Designing a minibinder against a Curtobacterium TNT domain

How can a small helical protein hold a surface that mixes exposed hydrophobic groups with charges of both signs? The target, a TNT domain-containing protein from an unclassified Curtobacterium, offers a site made largely of loops, where tryptophans and leucines lie among arginines, acidic residues and open backbone. A binder must cover the greasy parts while supplying partners for the polar groups it takes away from water.

Target sequence: MSATLLAFLDRPIPSPLTMARAEVDAIESRLAPYYPELRQQIAARGGISLIQLPPGVLVDRIGAMDGWLLNQLNSSFESRSLPPTALRRPSGVHQFVTEATVLVQASIVQPWFGQPGGAIRYTIADESLTVRDLLVEGSLRRIAAPVRAAEM

Starting binder, 90 residues: MTREEIVEAFKKMDRKERLKFIVEVIRLGFRKDSDELKELAKELLKINGNENIYNLLKFYEGVPKEKANAAFDDISYSLYEEEDYSEYFQ

Modelled complex:
């Protein structure tokens, strides 16, 4: 197999951007009215809506950077319809902010693994791209925020 | 490259290269819903001796597109855990 494929697999991603909890909360407050409107749009379009995420949208992922799904930041685990073992994986939850326009298909997670679903899901529209690719090109940036005292 | 040439190249890869390559083949198989790539992934898993991961892939191979990423994540995490390469998710 070509050295080009192996070189692709070794591409490093940038270190997370540390953000203050208050900064994340301010962004979440600005995004809060967007989510009901997005859910309504998804429903009106038959359960999936092709949209552009502008810069400054908070998203997360439980899973490898080589995946292609993101969720609204801090969606409950049960709303993601992941297998229960996903929380035991060493990588944990990865948090991101968009830093450029990202074309995604927005949808609502369906029930699976005995979980109800219900989270907003963003699927990277370009089938050739992963979360890692977005991080390398800089349209998505990893973030790290301090844990709130109540969440410790 | 023919399938046979890919398999011969795979056999020459070291352990880490093999795992990275298998994971990429699985990813593309699920992302593009490609039977050809899923069959290649299964063959590579047999060559590498990952019978449990082969069976997990068979369990997931027919899932609808909206479930494919979760299937890929479960398969790839399980493979890295079996091979003790958990830092790959870092």
């Amino acid at each position: 197999m070509s050295a080009t494929l192996l070189a692709f697999l070794d591409r490093p991603i940038p270190s997370p951007l540390t953000m203050a909890r208050a900064e994340v909360d301010a962004i979440e407050s600005r995004l809060a009215p967007y989510y009901p409107e997005l859910r309504q749009q998804i429903a009106a379009r038959g359960g999936i809506s092709l949209i552009q995420l502008p810069p400054g949208v908070l998203v997360d992922r439980i899973g490898a950077m080589d995946g292609w799904l993101l969720n609204q930041l801090n969606s409950s685990f049960e709303s993601r319809s992941l297998p229960p073992t996903a929380l035991r994986r060493p990588s944990g939850v990865h948090q991101f902010v968009t830093e450029a326009t990202v074309l995604v298909q927005a949808s609502i997670v369906q029930p699976w693994f005995g979980q109800p679903g219900g989270a907003i899901r963003y699927t990277i529209a370009d089938e050739s791209l992963t979360v890692r690719d977005l991080l390398v090109e800089g349209s998505l940036r990893r973030i790290a925020a301090p844990v709130r005292a109540a969440e410790m | 490259m023919t399938r046979e040439e890919i398999v011969e190249a795979f056999k020459k890869m070291d352990r880490k290269e093999r795992l990275k390559f298998i994971v990429e083949v699985i990813r593309l198989g699920f992302r593009k819903d490609s039977d050809e790539l899923k069959e290649l992934a299964k063959e590579l898993l047999k060559i590498n001796g990952n019978e449990n991961i082969y069976n997990l892939l068979k369990f997931y191979e027919g899932v609808p597109k909206e479930k494919a990423n979760a299937a890929f994540d479960d398969i790839s995490y399980s493979l890295y855990e079996e091979e003790d390469y958990s830092e790959y998710f870092q």

Every structure here is a model, and every gain, loss or lack of change is calculated rather than measured. Each round mutates the baseline, the best binder so far, and is compared with it.

Round 1. Can lysine stand in for arginine in the binder's helix 2, with R31K? Result: The predicted effect is strongly negative. R31 lies against target W68 and E127 and hydrogen-bonds to the backbone of target I124, whereas the mutant has no reliable binding pose. Lysine keeps the charge, so arginine's flat, hydrogen-bonding guanidinium group is probably what matters. R31 stays.

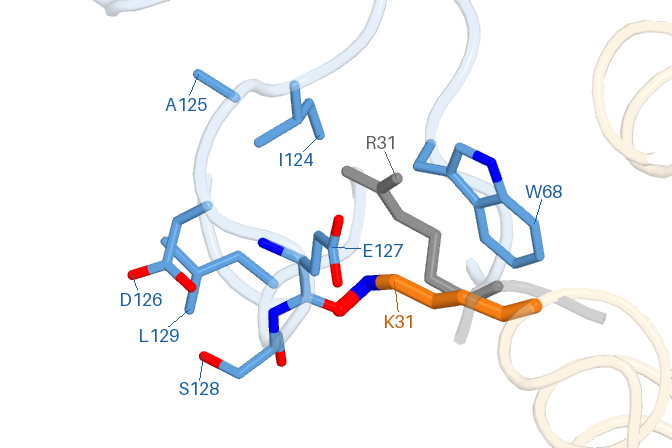
R31K near target W68, I124 and E127, with the old side chain gray, the new one orange and target residues blue. In every panel, a dashed line is a polar contact in that particular model; the text counts only contacts that most of the models share.

Round 2. What does a longer acid do in helix 5, with D74E? Result: Predicted binding is essentially unchanged. Both acids form a salt bridge with target R89, and glutamate also touches target P83. Either length seems to serve, and the baseline keeps D74.

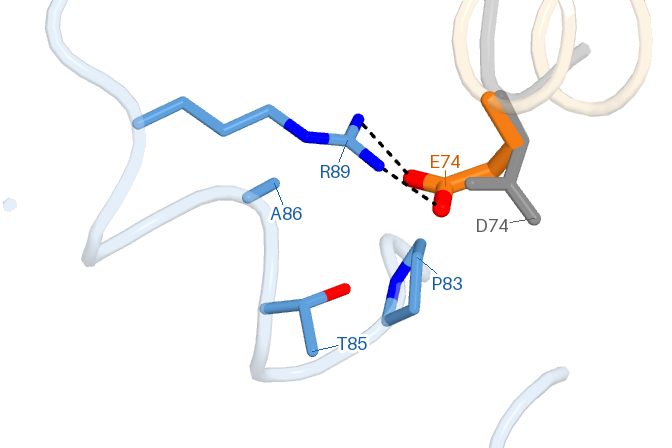
D74E with target P83, T85 and R89.

Round 3. How does K20E+D73E fare, reversing a charge in helix 2 and lengthening an acid in helix 5? Result: The calculation disfavors the pair. Binder position 20 still touches target L9 but loses its salt bridge to target D10, while E73 preserves the bridge to target R61. The pose shifts, and binder Y88 meets target A64. Placing an acid near D10 is a plausible cost, though neither mutation is tested alone. Both are dropped.

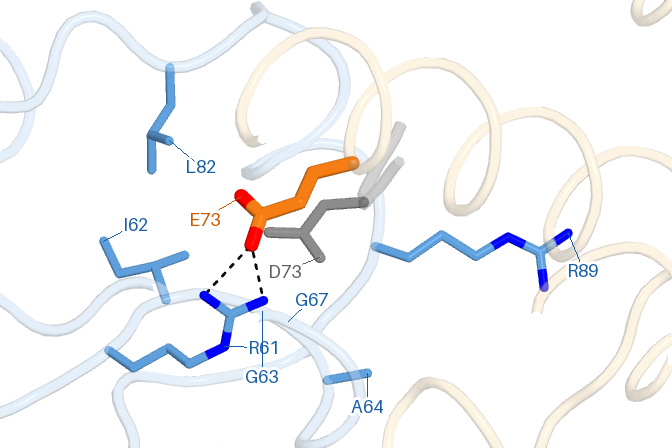
The D73E mutation with target R61, G63 and R89.

Round 4. What follows from R31G+Y60W, removing a side chain in helix 2 and enlarging a ring in helix 4? Result: There is a large predicted loss, and the baseline stands. No dependable pose emerges. Glycine cannot reproduce R31's contacts, which might suffice as an explanation given round 1. Whether tryptophan could replace Y60 against target W112 and F113 remains open.

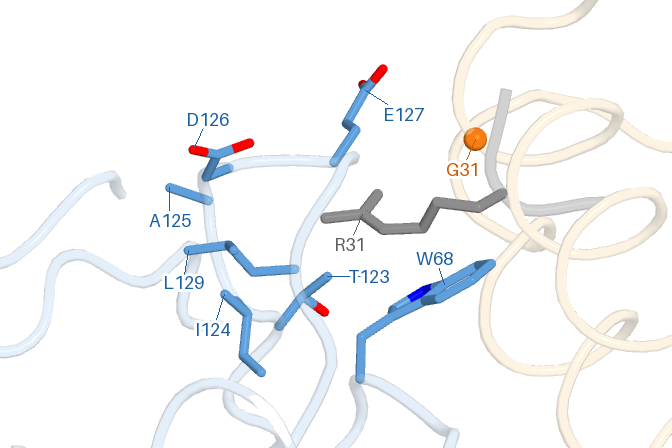
The R31G mutation with target W68, I124 and E127.

Round 5. Does it matter if D73N turns an acid into an amide of similar size? Result: Predicted affinity is lower. The salt bridge to target R61 gives way to a hydrogen bond with the backbone of target I62, and binder E81 comes against target R89. These contacts apparently cannot repay the lost charge pairing, so D73 is retained.

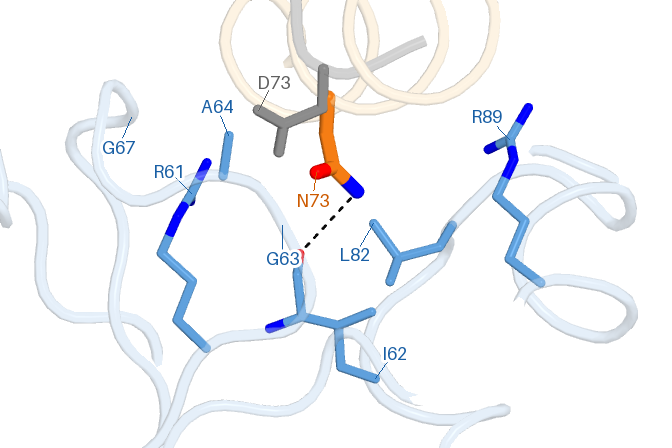
D73N with target R61, I62 and R89.

Round 6. What about E66Y+Y77V, adding a ring to the loop before helix 5 and removing one from that helix? Result: Predicted binding is sharply reduced, and both are discarded. In the baseline, E66 hydrogen-bonds through its backbone to target R121, and Y77 rests on target R89. Valine may be too short for that role, but the mutant cannot be placed with confidence and the cause is unresolved.

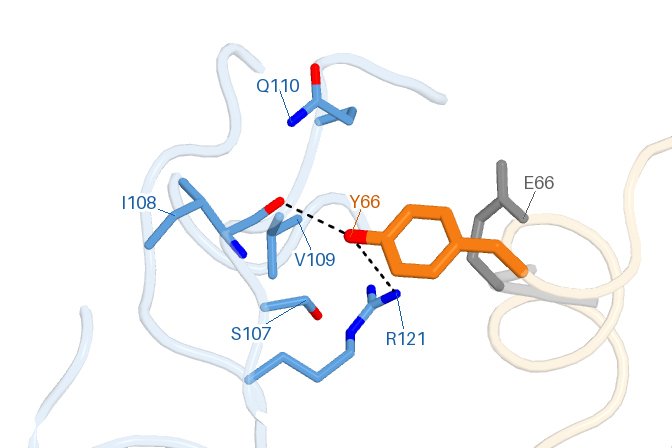
The E66Y mutation with target V109, Q110 and R121.

Round 7. How do two hydrophobic replacements, M13W+K20L, affect the binder's first loop and helix 2? Result: They are strongly disfavored by the calculation and left behind. The model finds no convincing pose. M13 has no consistent target contact to lose, but leucine cannot maintain K20's salt bridge with target D10. The bulky tryptophan could also disturb the binder's own fold.

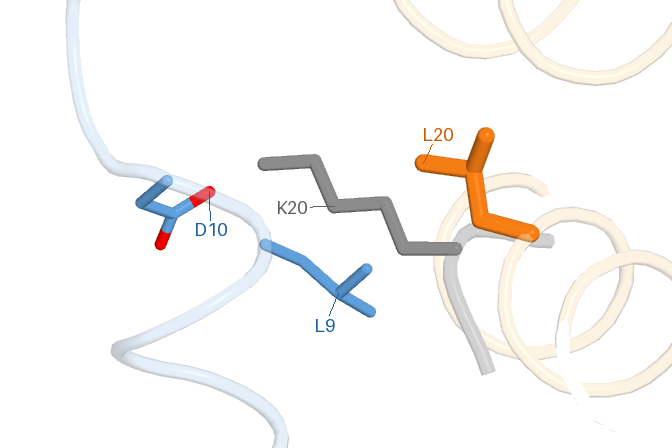
The K20L mutation with target L9 and D10, the variant overlaid on the earlier design's pose.

Round 8. What happens when E24S puts a small, neutral residue in helix 2? Result: Predicted binding is improved. E24 only grazes target L5 and F8, whereas serine settles against L5, and binder K20 adds packing against target D10. Removing a long, charged side chain probably lets the helix fit this hydrophobic patch more comfortably. E24S joins the baseline.

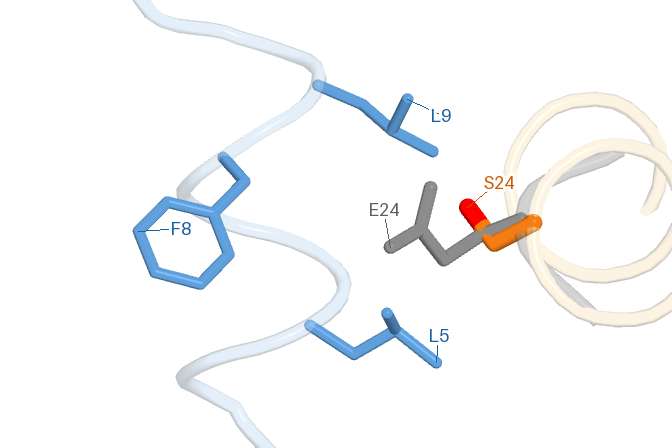
E24S with target L5, F8 and L9.

Round 9. Does turning an amide into an acid with N69D help or hurt in helix 5? Result: The predicted effect is positive. A hydrogen bond to target R61 becomes a salt bridge, while packing on target W68 and L69 and a hydrogen bond to W68's backbone persist. The bond to L69's backbone goes, and other contacts rearrange, with binder D73 reaching target G63 and A64. Together with round 5, this suggests that R61 prefers charged partners. N69D is carried forward.

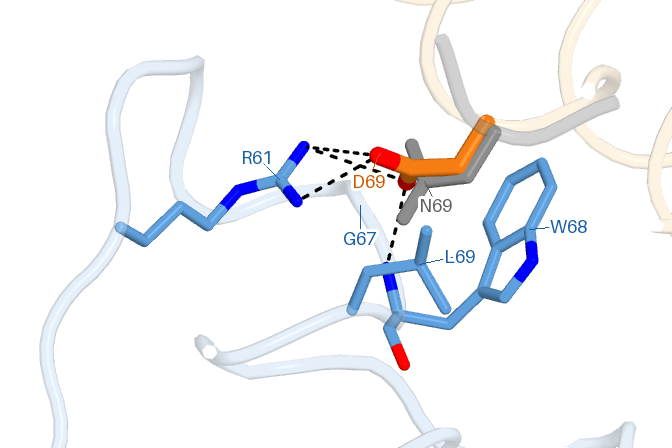
N69D with target R61, W68 and L69.

Round 10. What does M1I+R27P do, changing the binder's first residue and placing proline in helix 2? Result: Predicted affinity is far lower, so the baseline holds. No trustworthy pose remains. Binder M1 only brushes the target's first residues, but R27 lies across target D66, W68 and T130. Proline would remove that reach and could distort the helix, making it the likelier, though unproven, cause.

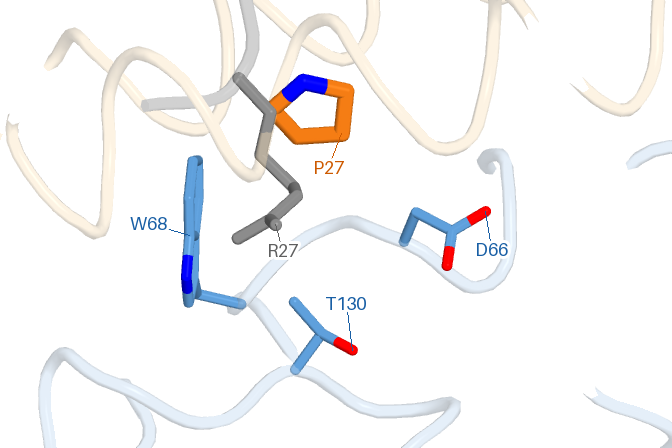
The R27P mutation with target D66, W68 and T130.

Round 11. How does helix 5 respond to becoming more hydrophobic through A70I+Y77F? Result: The pair brings a predicted gain. A70 touches only target W112, while isoleucine also reaches target L82 and P83. F77 gives up tyrosine's hydrogen bond to the backbone of target R88 and its contact with P90, but stays on R88 and R89 and adds T85. Fuller hydrophobic packing is a reasonable explanation, although the credit cannot be divided. Both enter the baseline.

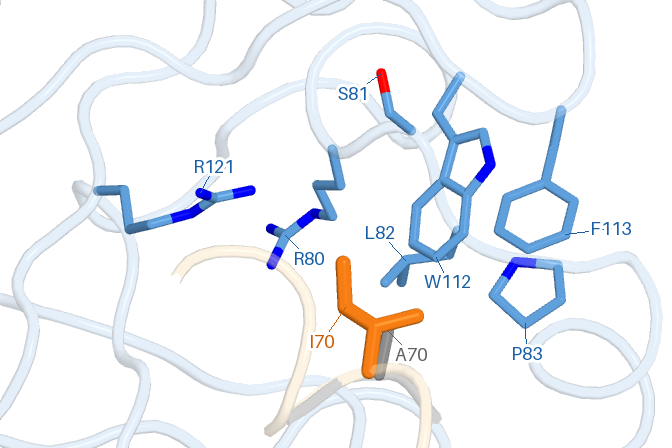
The A70I mutation with target L82, P83 and W112.

Round 12. What comes of replacing two positive residues in helix 2 with K20V+R27E? Result: Predicted binding is reduced. V20 touches target L9 but cannot pair with D10, and E27 scarcely meets target D66, W68 and T130. Binder R31 also loses its hydrogen bond to target I124. The target's nearby acids probably favor the original charges, which are kept.

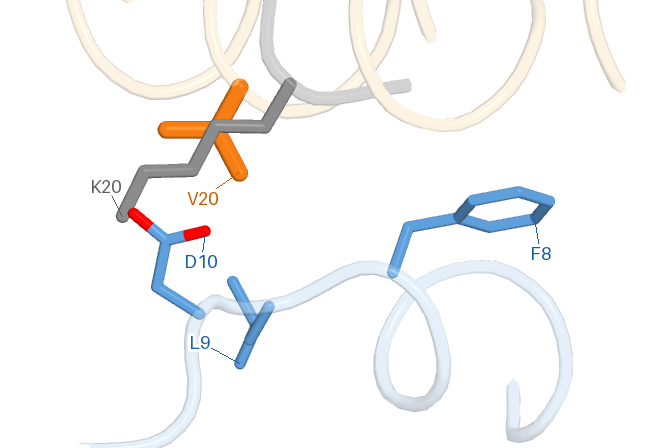
The K20V mutation with target F8, L9 and D10.

Round 13. What is the effect of K67E+A68G, a charge reversal and a trimmed side chain where helix 5 begins? Result: The calculation favors this pair. E67 keeps lysine's packing on target W112 and adds a salt bridge to target R121. Binder position 68 barely reaches target W68 either way, while binder R27 regains contact with that ring. The new charge pair is the more evident explanation, though glycine may contribute. Both are adopted.

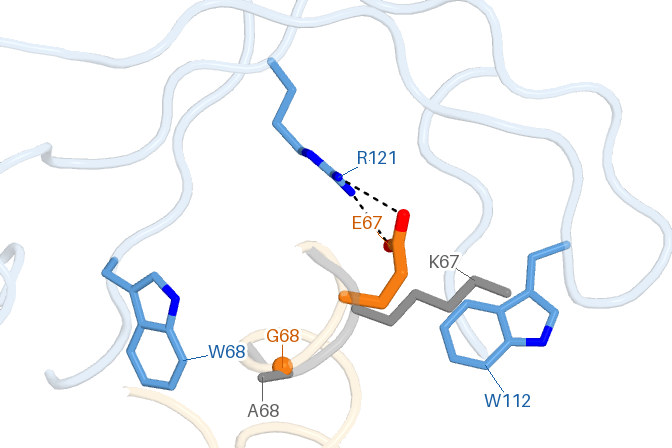
K67E+A68G with target W68, W112 and R121.

Round 14. Does shortening a branched side chain with I70V make a difference? Result: The predicted effect is neutral. Valine still meets target L82, P83 and W112, and also touches F113. The smaller residue appears to cover the patch adequately, but I70 stays.

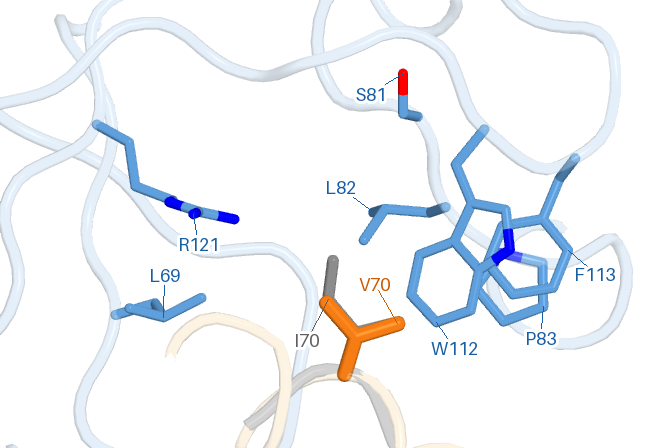
I70V with target L82, P83, W112 and F113.

Round 15. What happens with the smaller side chains of I6V+L28T in helices 1 and 2? Result: Predicted affinity is about the same. Binder position 6 loses its contact with target M1, and position 28 has no lasting target contact before or after. Both seem peripheral to binding, and neither mutation is kept.

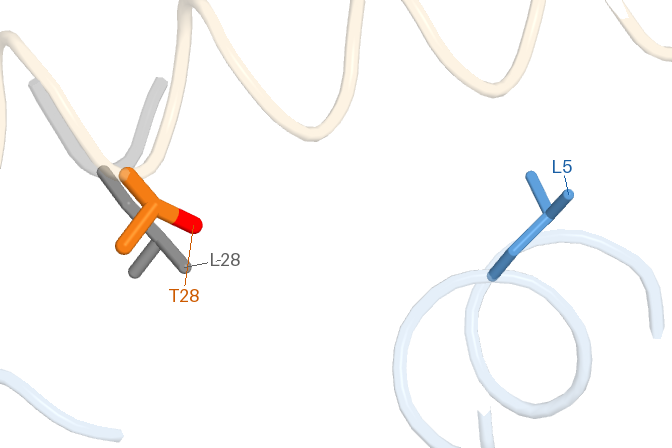
The L28T mutation with target L5.

Round 16. How does neutralizing an acid in helix 5 with E81Q turn out? Result: There is no clear predicted gain or loss. The salt bridge to target R88 becomes a hydrogen bond. Unlike at binder position 73, an amide seems sufficient, perhaps because water screens this charge pair. The baseline retains E81.

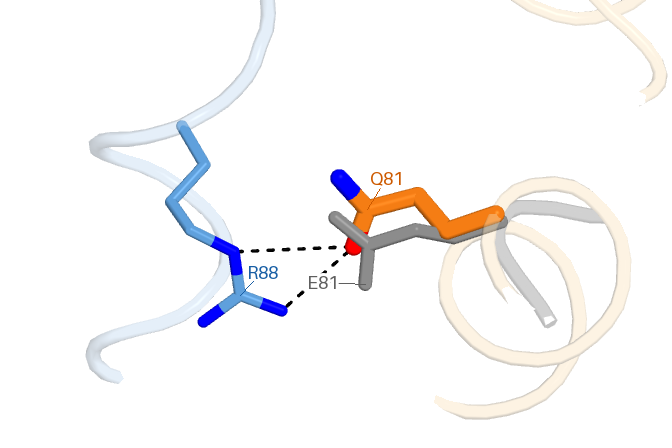
E81Q with target R88.

Round 17. What does a longer, unbranched side chain do in I70M? Result: The predicted effect is negative. Methionine touches target P83, W112 and F113 but loses L82. Binder Y60 also leaves target W112, and binder D69 loses a hydrogen bond to the backbone of target L69, regained in round 11. Compact isoleucine and valine probably fit with less disturbance to their neighbors. I70 remains.

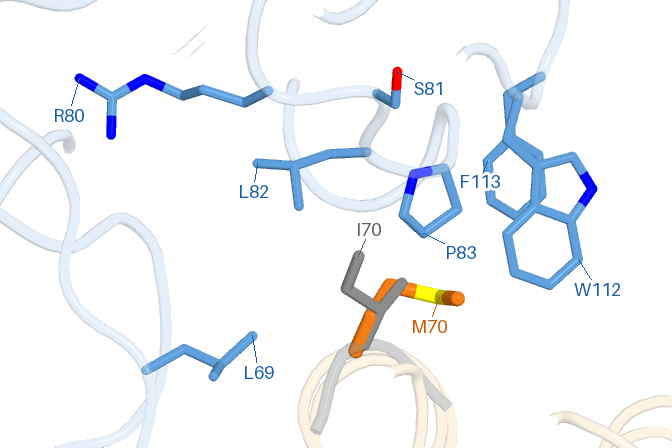
I70M with target L82, P83, W112 and F113.

The best design is the baseline from round 13, carrying E24S+K67E+A68G+N69D+A70I+Y77F. Its predicted binding is much improved over the start, and its interface is modelled with confidence.

Final binder: MTREEIVEAFKKMDRKERLKFIVSVIRLGFRKDSDELKELAKELLKINGNENIYNLLKFYEGVPKEEGDIAFDDISFSLYEEEDYSEYFQ

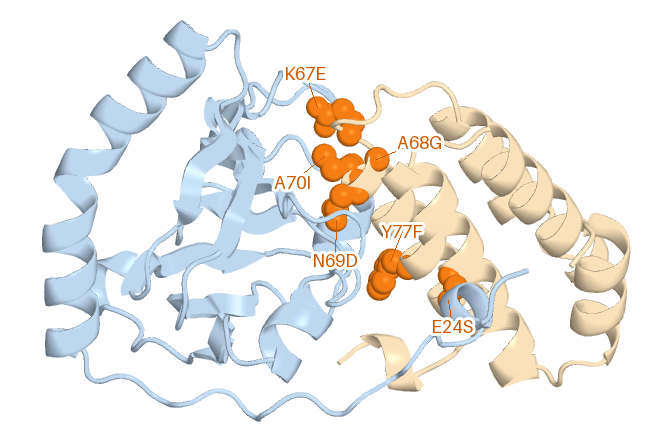
The final complex, with the target pale blue, the binder pale orange and side chains that differ from the start as orange spheres.

What does this target want from a binder? Along helix 2, the predictions favor arginine at 31, against target W68 and the backbone around I124, and a small, neutral residue at 24, beside target L5 and F8. They also support keeping K20 and R27 near target D10 and D66, though that evidence comes only from paired mutations.

In and just before helix 5, they favor acids at 69 and 73 for target R61, and probably at 67 for R121. A compact, branched hydrophobe at 70 suits target L82, P83 and W112. The favored design also keeps aromatic rings at 60, on target W112 and F113, and at 77, on target T85, R88 and R89. Binder positions 6, 28, 74 and 81 tolerate the modest changes tried. The calculations argue against replacing R31 even with lysine, neutralizing D73, placing methionine at 70 and, less certainly, putting proline into helix 2 or stripping away its positive charges.